Here are the two chains we work with, each numbered straight along the sequence shown.

The target, a heavy-metal-associated domain protein from Flavobacteriaceae: MRTSIIIQNLKCGGCVKTIITKLAELPTISEIEINTKTSTVSFTTTNTDDALEVKAKLKALGYPSIEDANSILTKAKSFVSCASGRMK

The binder we start from, a nanobody: QVQLVESGGGLVQPGGSLRLSCAASGFSEQLLSMGWYRQAPGKQRELVARFDIDGETRYADSVKGRFTISGDNAKNTVYLQMNSLKPEDTAVYYCNAGYIRFGPTIRVKNYWGQGTQVTVSS

This is the structural model for those sequences.
Amino acid sequence: MRTSIIIQNLKCGGCVKTIITKLAELPTISEIEINTKTSTVSFTTTNTDDALEVKAKLKALGYPSIEDANSILTKAKSFVSCASGRMK
Amino acid sequence: QVQLVESGGGLVQPGGSLRLSCAASGFSEQLLSMGWYRQAPGKQRELVARFDIDGETRYADSVKGRFTISGDNAKNTVYLQMNSLKPEDTAVYYCNAGYIRFGPTIRVKNYWGQGTQVTVSS
């Protein structure tokens, strides 16, 4: 079962590393793809509850879907996540 | 073809120790991360310990201070040293490795081992 989410705030390669690292921790998803030109995150799950978990995790990391509200806080979270991926 | 082979599981008394090994072979893509997950009967599979290509490690709160993840790059092997084992650590332990391919789309594929049983009981 393949899901694609167009996300907001995707700006740099460090952001991609953060997203991939955090999503790869989830044992319920596989085959993660990120298209940086379209800001699209694609992944395979067995059910919709697992897909909703991924959507929620992306939002918590500062990458809400295009359908979700984008606040000053989520923009700030995505900036911090991007900087953290670089500062290791 | 990517293969992950776990070993080192078994039966041990509370307070004992085990060392799990996971040997990876058959891959040509860049390693993103490796780690250990576990699944007890009737429960969801959960993270135990994981590290990424930058050397950052993560542990579940329930094992912090007792379990140590380490690796041997020359052997493409990851280890989990489990000390001070408790009955609640009883589970099937699975090795996981994620591999990344860069390009116009960035792809990650996760691979799982077959699992090794760890049983902690008196």
């Amino acid at each position: 079962m393949r899901t694609s989410i167009i996300i907001q705030n995707l700006k740099c390669g460090g952001c991609v590393k953060t997203i991939i690292t955090k999503l790869a921790e989830l044992p319920t998803i596989s085959e993660i793809e990120i298209n940086t030109k379209t800001s699209t995150v694609s992944f395979t799950t067995t059910n919709t509850d697992d897909a909703l978990e991924v959507k929620a995790k992306l939002k918590a990391l500062g990458y809400p879907s295009i359908e979700d509200a984008n606040s000053i806080l989520t923009k700030a979270k995505s900036f911090v996540s991007c900087a953290s991926g670089r500062m290791k | 073809q990517v293969q992950l082979v776990e070993s080192g599981g078994g039966l041990v008394q509370p307070g004992g120790s085990l060392r799990l090994s996971c040997a990876a072979s058959g891959f040509s893509e860049q390693l993103l991360s490796m780690g250990w997950y576990r699944q007890a009967p009737g429960k969801q599979r959960e993270l135990v310990a994981r590290f990424d290509i930058d050397g950052e490690t993560r542990y579940a709160d329930s094992v912090k201070g007792r379990f140590t993840i380490s690796g041997d790059n020359a052997k493409n092997t990851v280890y989990l040293q489990m000390n001070s084992l408790k009955p609640e650590d009883t589970a099937v332990y699975y090795c996981n490795a994620g591999y990344i391919r860069f390009g116009p789309t960035i792809r990650v594929k996760n691979y799982w081992g077959q699992g090794t049983q760890v049983t902690v009981s008196s």

Every structure and every outcome in this talk comes from a prediction model, and nothing here has been measured at the bench.

The site on the target has two halves. One is helical, with V16, K17, I20, T21, K22, A24 and E25. The other is a strand running from S30 to N35, and P27 and I29 sit in loops. So the binder faces a few greasy side chains, lysines at K17 and K22, and acids at E25, E31 and E33.

In the starting model, CDR3 lies along the strand: I106 and V108 pair backbone to backbone with the target's I34 and I32, while R107 and K109 form salt bridges with E33 and E31. On the helical side, L32 in CDR1 rests against I20, D54 in CDR2 bridges to K17, and R58 bridges to E25. Framework residues Y37, R45 and W112 cover P27.

We begin in CDR2 with D52A. D52 makes only slight contact with the target's T21, and alanine removes its acid group. This variant is inferior by the score, so the starting design remains the current lead. The model gives no reliable placement for A52. Perhaps a negative charge is useful near the target's lysines, though the weak starting contact doesn't show it.

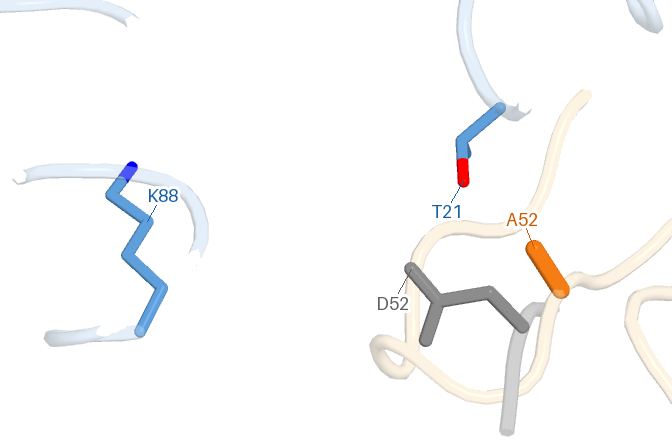
D52A, with the old side chain in gray, the new one in orange and the target's T21 and K88 in blue. Here and below, any dashes link polar atoms that lie close in one sampled model; the text follows the consensus of the predictions, so the two can differ.

Next comes K109Y, in CDR3. K109 lies against the target's E31 and forms a salt bridge with it; tyrosine offers an aromatic ring instead. The variant is predicted to bind far more weakly, and the lead is unchanged. Y109 has no trustworthy position to inspect, but losing a positive charge opposite an acid is a likely part of the problem.

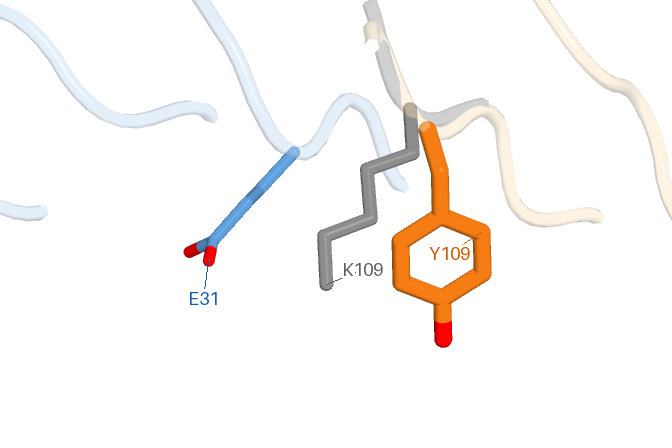
K109Y beside the target's E31.

Now two mutations together: G55H in CDR2 and R107K in CDR3. G55 has no lasting contact with the target, while R107 packs against E33 and bridges to it. By the score the pair is neutral, about level with the lead, and it isn't carried forward. K107 keeps both the packing and the salt bridge, H55 finds no stable partner, and T105 loses its packing on N35. Lysine probably works here because it keeps the positive charge, but the two mutations aren't separated.

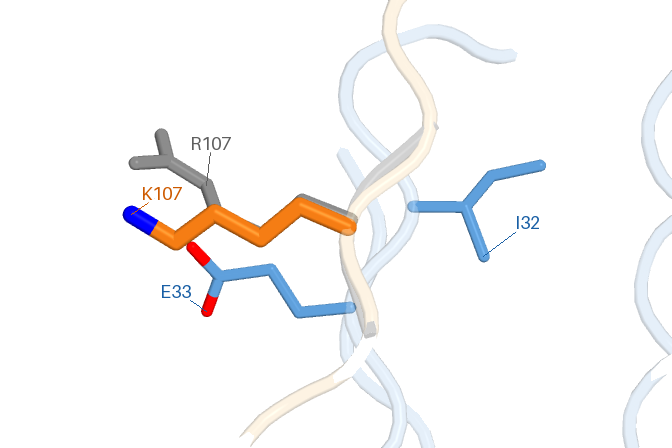
R107K, with the target's I32 and E33.

The same arginine can be changed to something uncharged: R107T. Again, what is at stake is the packing and the salt bridge with E33. This variant underperforms badly in silico, and we keep the lead we had. No dependable pose shows T107 at work, but threonine is shorter and can't form a salt bridge, which plausibly explains much of the drop.

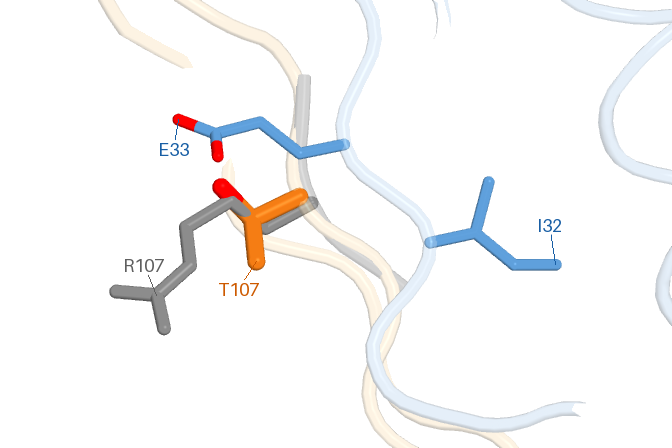
R107T, with the target's I32 and E33.

Another pair follows: L32F in CDR1 and N110S in CDR3. L32 packs on the target's I20, and N110 only grazes A24 and I29. Together they outperform the lead in silico, so this double variant becomes the current lead. F32 now covers both I20 and T21, and S110 bonds to the backbone of I29 while its own backbone pairs with S30. The model no longer draws the salt bridges from R107 to E33 and from K109 to E31, although R107 now packs on E31. The broader aromatic surface may help, but we can't divide the credit between the two changes.

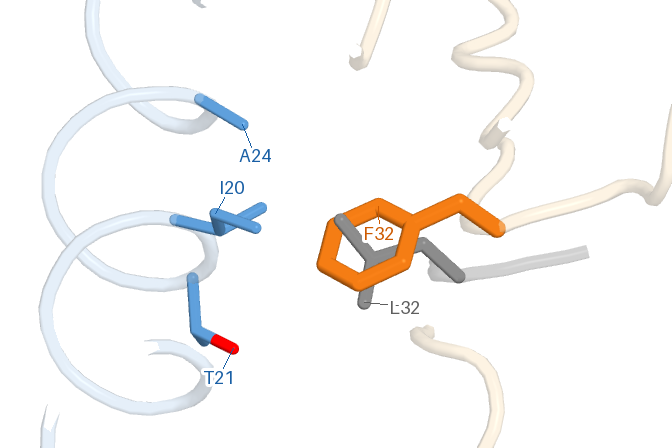
L32F, with the target's I20, T21 and A24.

With phenylalanine in place, we try F32R. The ring being replaced sits on I20 and T21. The variant is a much poorer predicted binder, and F32 stays. R32 can't be placed with confidence; a charged side chain is probably a bad match for greasy I20.

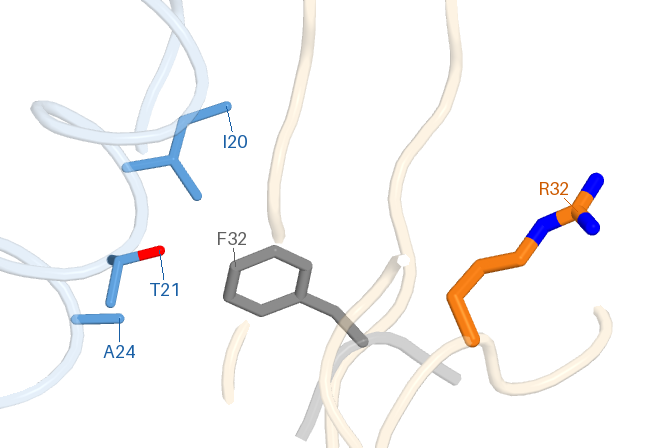
F32R, with the target's I20, T21 and A24.

At the other recent change, we test S110R. S110 bonds to the backbone of I29 and pairs through its own backbone with S30. The mutation is predicted to be damaging, and the lead holds. Yet R110 is busy: it packs on A24 and bonds to the backbones of A24, L26 and I29, and R107 regains its salt bridge with E33. Against that, the pairing with S30 disappears, as does R58's packing on E25. Perhaps the long, charged side chain disturbs its neighbors more than its new bonds repay.

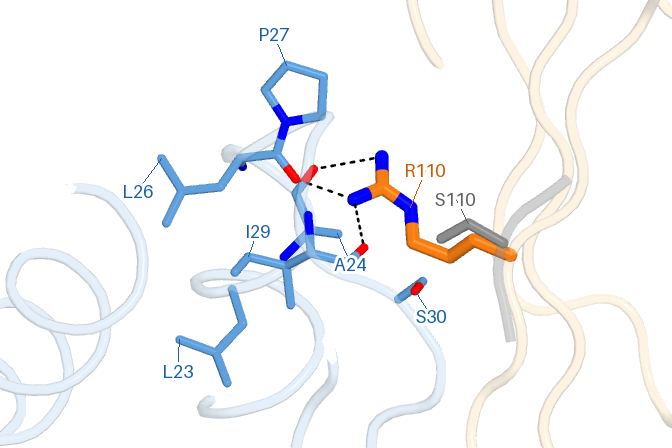
S110R, with the target's L23, A24, L26, P27, I29 and S30.

Back in CDR2, the mutation is R50Y. R50 packs on the target's E25. The variant is far inferior by the score, and the lead is untouched. Y50 isn't resolved well enough to read its contacts, but it gives up a positive charge beside an acid, a reasonable suspect.

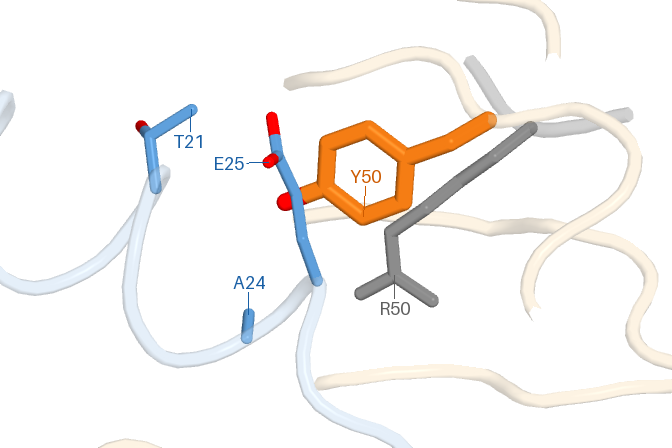
R50Y, with the target's T21, A24 and E25.

If an aromatic ring sits at 32, what about a larger one? F32W replaces the ring that lies on I20 and T21. It is predicted to bind far more weakly, so F32 remains. W32 reaches I20 and K17 but no longer T21, and Y37 loses its bond to the backbone of E25. Tryptophan's extra bulk may be the trouble, though these contacts alone hardly account for so large a fall.

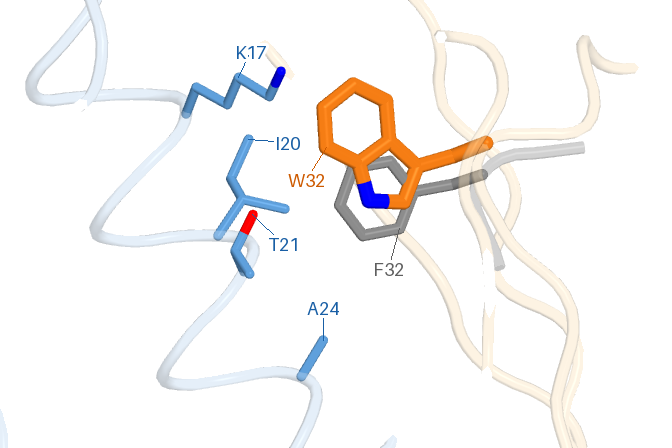
F32W, with the target's K17, I20, T21 and A24.

T105D puts an acid in CDR3, where T105 bonds to the target's E33 and packs on E33 and N35. The mutation is predicted to be severely damaging, and we return to T105. D105 does bond to N35 and pack on it, but it also sets a negative charge close to E33, and that repulsion is the likely cost.

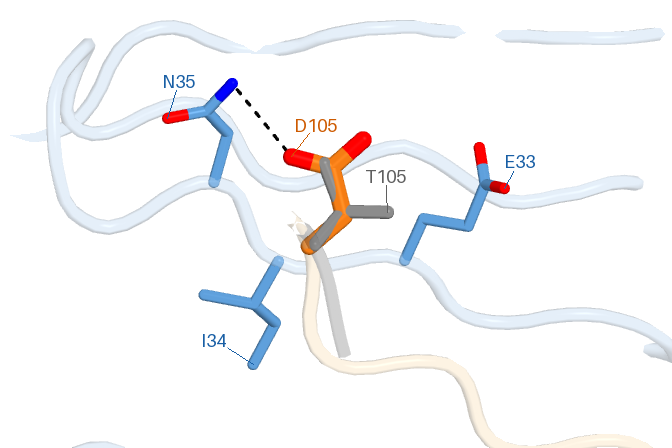
T105D, with the target's E33, I34 and N35.

Two CDR3 mutations come next, V108I and S110R. V108 packs on I20 and pairs by backbone with I32; S110 bonds to the backbone of I29 and pairs with S30. The double variant is a far poorer predicted binder, and neither change is kept. Neither new side chain has a readable pose. S110R already looks harmful alone, so V108I can't be judged from this.

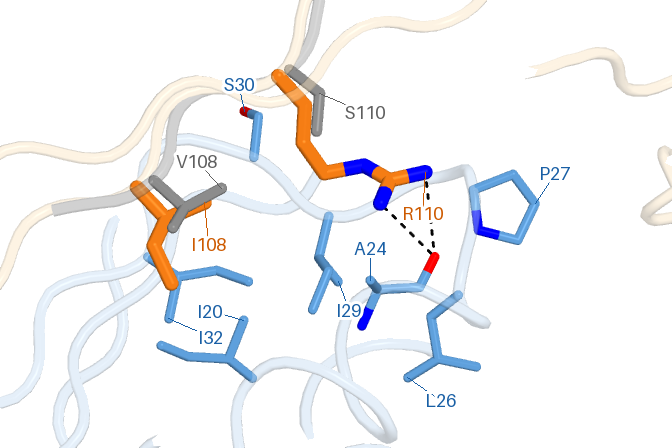
V108I and S110R, with the target's I20, A24, L26, P27, I29, S30 and I32.

K109P revisits the lysine that packs on E31. This variant, too, underperforms heavily in silico, leaving K109 in the lead. The model doesn't settle on a position for P109. Like tyrosine before it, proline lacks the positive charge that suits E31.

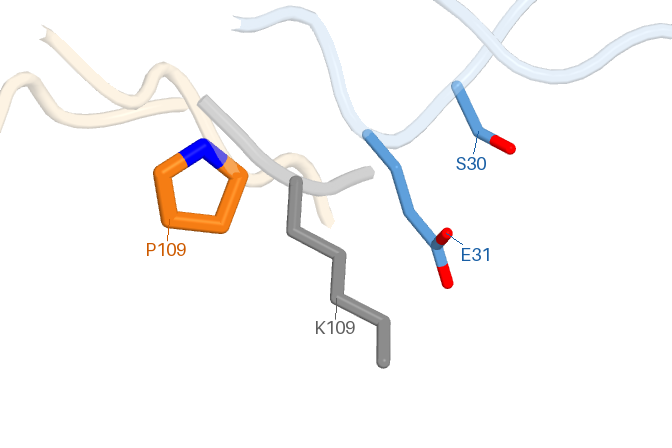
K109P, with the target's S30 and E31.

Then F32P and R58E together. F32 lies on I20 and T21, while R58 packs on E25 and bridges to it. The pair is predicted to bind far more weakly, and the lead survives. Neither replacement is placed reliably. Glutamate would set acid against acid at E25, and proline would give up the aromatic ring, but the result doesn't say which matters more.

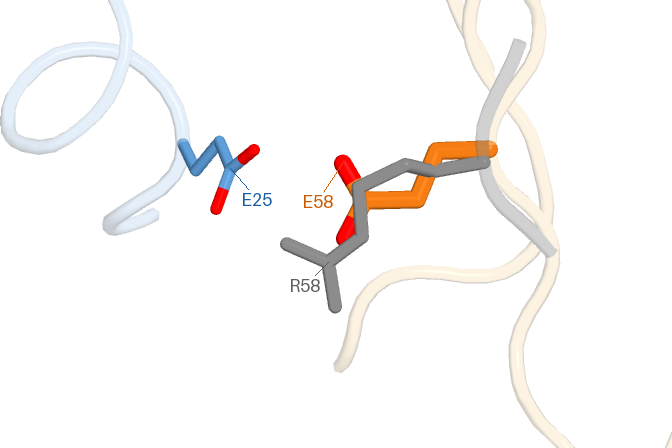
R58E, laid onto the earlier design's pose, with the target's E25.

E56D is a small change in CDR2. In the current lead, E56 has no steady contact, although the starting model had it bridged to K88. Aspartate keeps the charge on a shorter side chain. The variant is superior by the score and becomes the current lead. D56 has no steady contact either, so the contacts leave the gain unexplained.

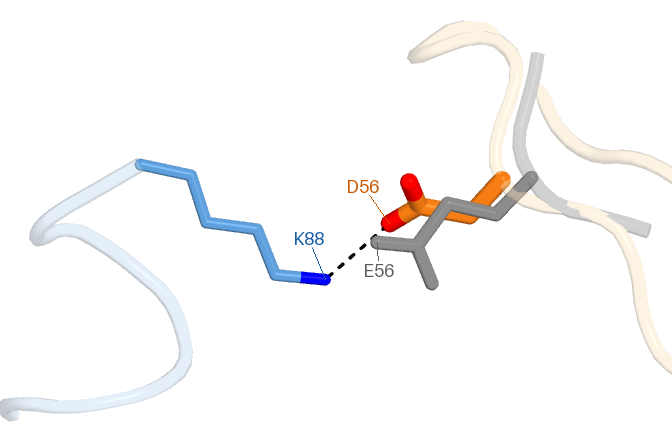
E56D, with the target's K88.

V108P tests the valine that packs on I20 and pairs by backbone with I32. The mutation is predicted to be highly damaging, and V108 stays. P108 has no confident placement, but proline is a poor fit for backbone pairing, which may be what fails.

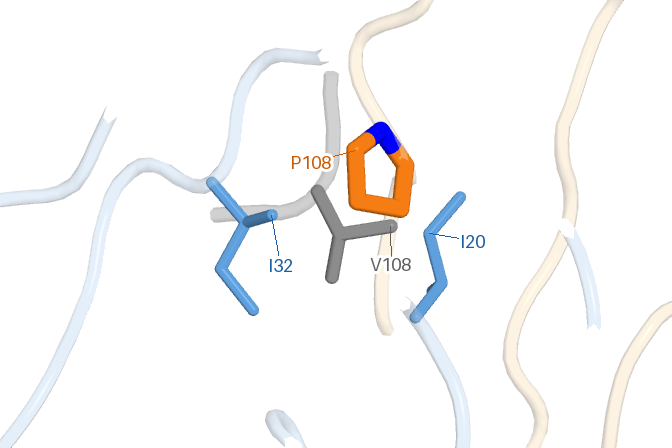
V108P, with the target's I20 and I32.

S110R gets another trial, now with D56 present. S110 packs on S30 and pairs with its backbone. The variant is again inferior, this time by a wide margin, and is dropped. R110 repeats its bonds to the backbones of A24, L26 and I29, and D56 gains a salt bridge with K17. But the S30 pairing goes again, along with F32's packing on T21 and Y37's on E25. Added contacts don't guarantee a better prediction.

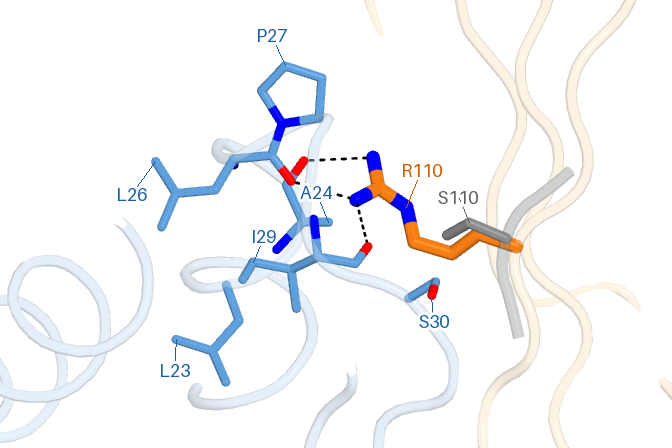
S110R in the lead carrying D56, with the target's L23, A24, L26, P27, I29 and S30.

D56A removes the acid at 56, which has no steady contact to lose. Even so, this is a poorer predicted binder, and D56 is retained. A56 touches nothing steadily either. A general preference for negative charge near the target's lysines is possible, but the model doesn't show it directly.

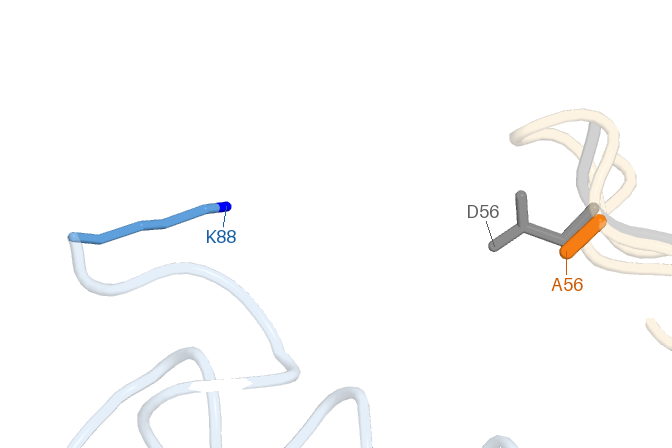
D56A, with the target's K88.

R58V isolates position 58. R58 packs on E25 and bridges to it, despite having K22 nearby. The variant is predicted to bind more weakly, so the arginine stays. V58 only brushes E25, and R50 loses its own packing there. An uncharged side chain can't replace the salt bridge, which probably contributes.

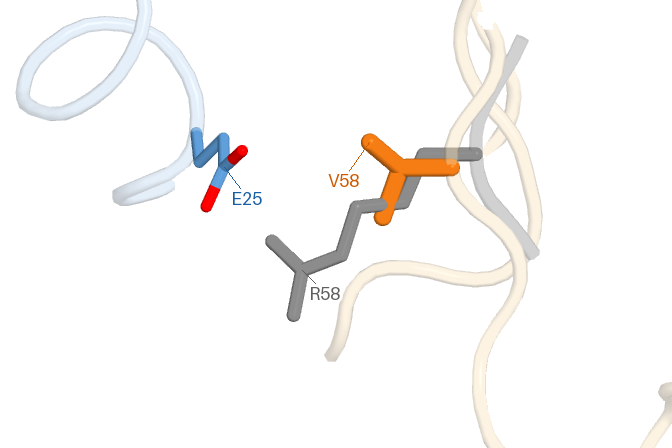
R58V, with the target's E25.

At 110 we now try S110M. S110 packs on S30 and pairs with it through the backbone. Methionine is longer and greasier. This variant is predicted to bind more tightly, and it takes over as the current lead. M110 keeps the S30 pairing and adds packing on A24, a plausible source of the gain. Y37 also bonds to the backbone of A24, while R50 gives up its bond there.

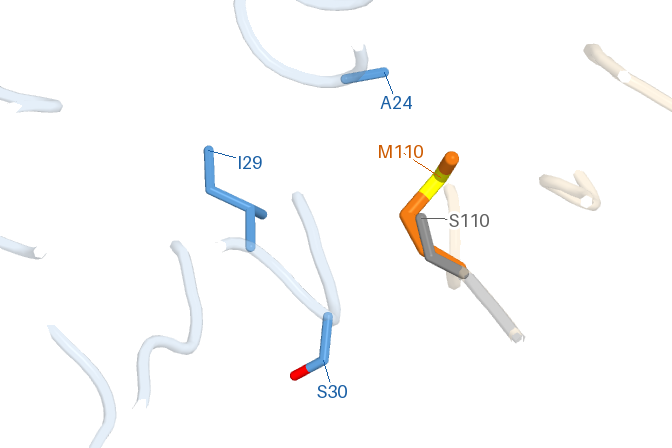
S110M, with the target's A24, I29 and S30.

That lead is the best design overall, predicted to be far superior to the start. It carries L32F, E56D and, at 110, methionine where the start had asparagine.

The final binder: QVQLVESGGGLVQPGGSLRLSCAASGFSEQLFSMGWYRQAPGKQRELVARFDIDGDTRYADSVKGRFTISGDNAKNTVYLQMNSLKPEDTAVYYCNAGYIRFGPTIRVKMYWGQGTQVTVSS

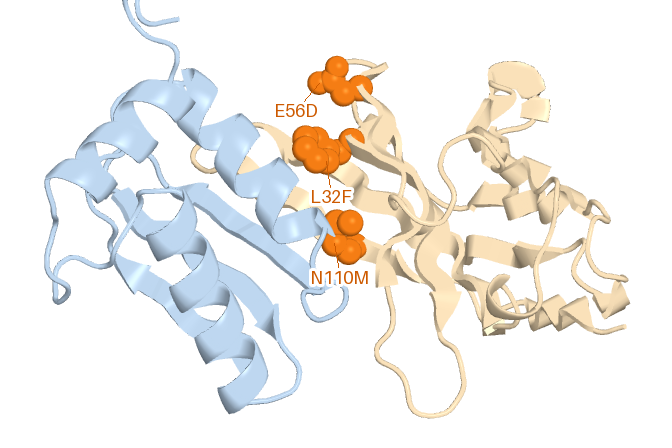
The whole final complex, with the target in pale blue, the binder in pale orange and the side chains that differ from the start as orange spheres.

So what does this target want? The final interface is modelled with moderate confidence, and the predictions favor matching its charges first. Opposite E31 and E33, they favor positive side chains at 107 and 109: lysine seems tolerated at 107, though it was tested alongside G55H, while uncharged replacements at either position fare far worse. Position 105 should avoid an acid. Near E25, arginine is favored at 50 and 58. On the lysine side, acids are favored at 52 and 56, with aspartate ahead of glutamate at 56 for reasons the contacts don't reveal.

For the greasy patch around I20, phenylalanine is favored at 32. Arginine and tryptophan both do much worse, though the original step from leucine came with a second change. V108 suits both I20 and the strand pairing; proline there is best avoided, and isoleucine remains unresolved. At 110, the predictions favor methionine, which packs on A24 and keeps the S30 pairing, over serine, and they disfavor arginine. Y37, R45, D54, I106 and W112 also make contacts in the final model, but none was varied, so their importance is still an open question.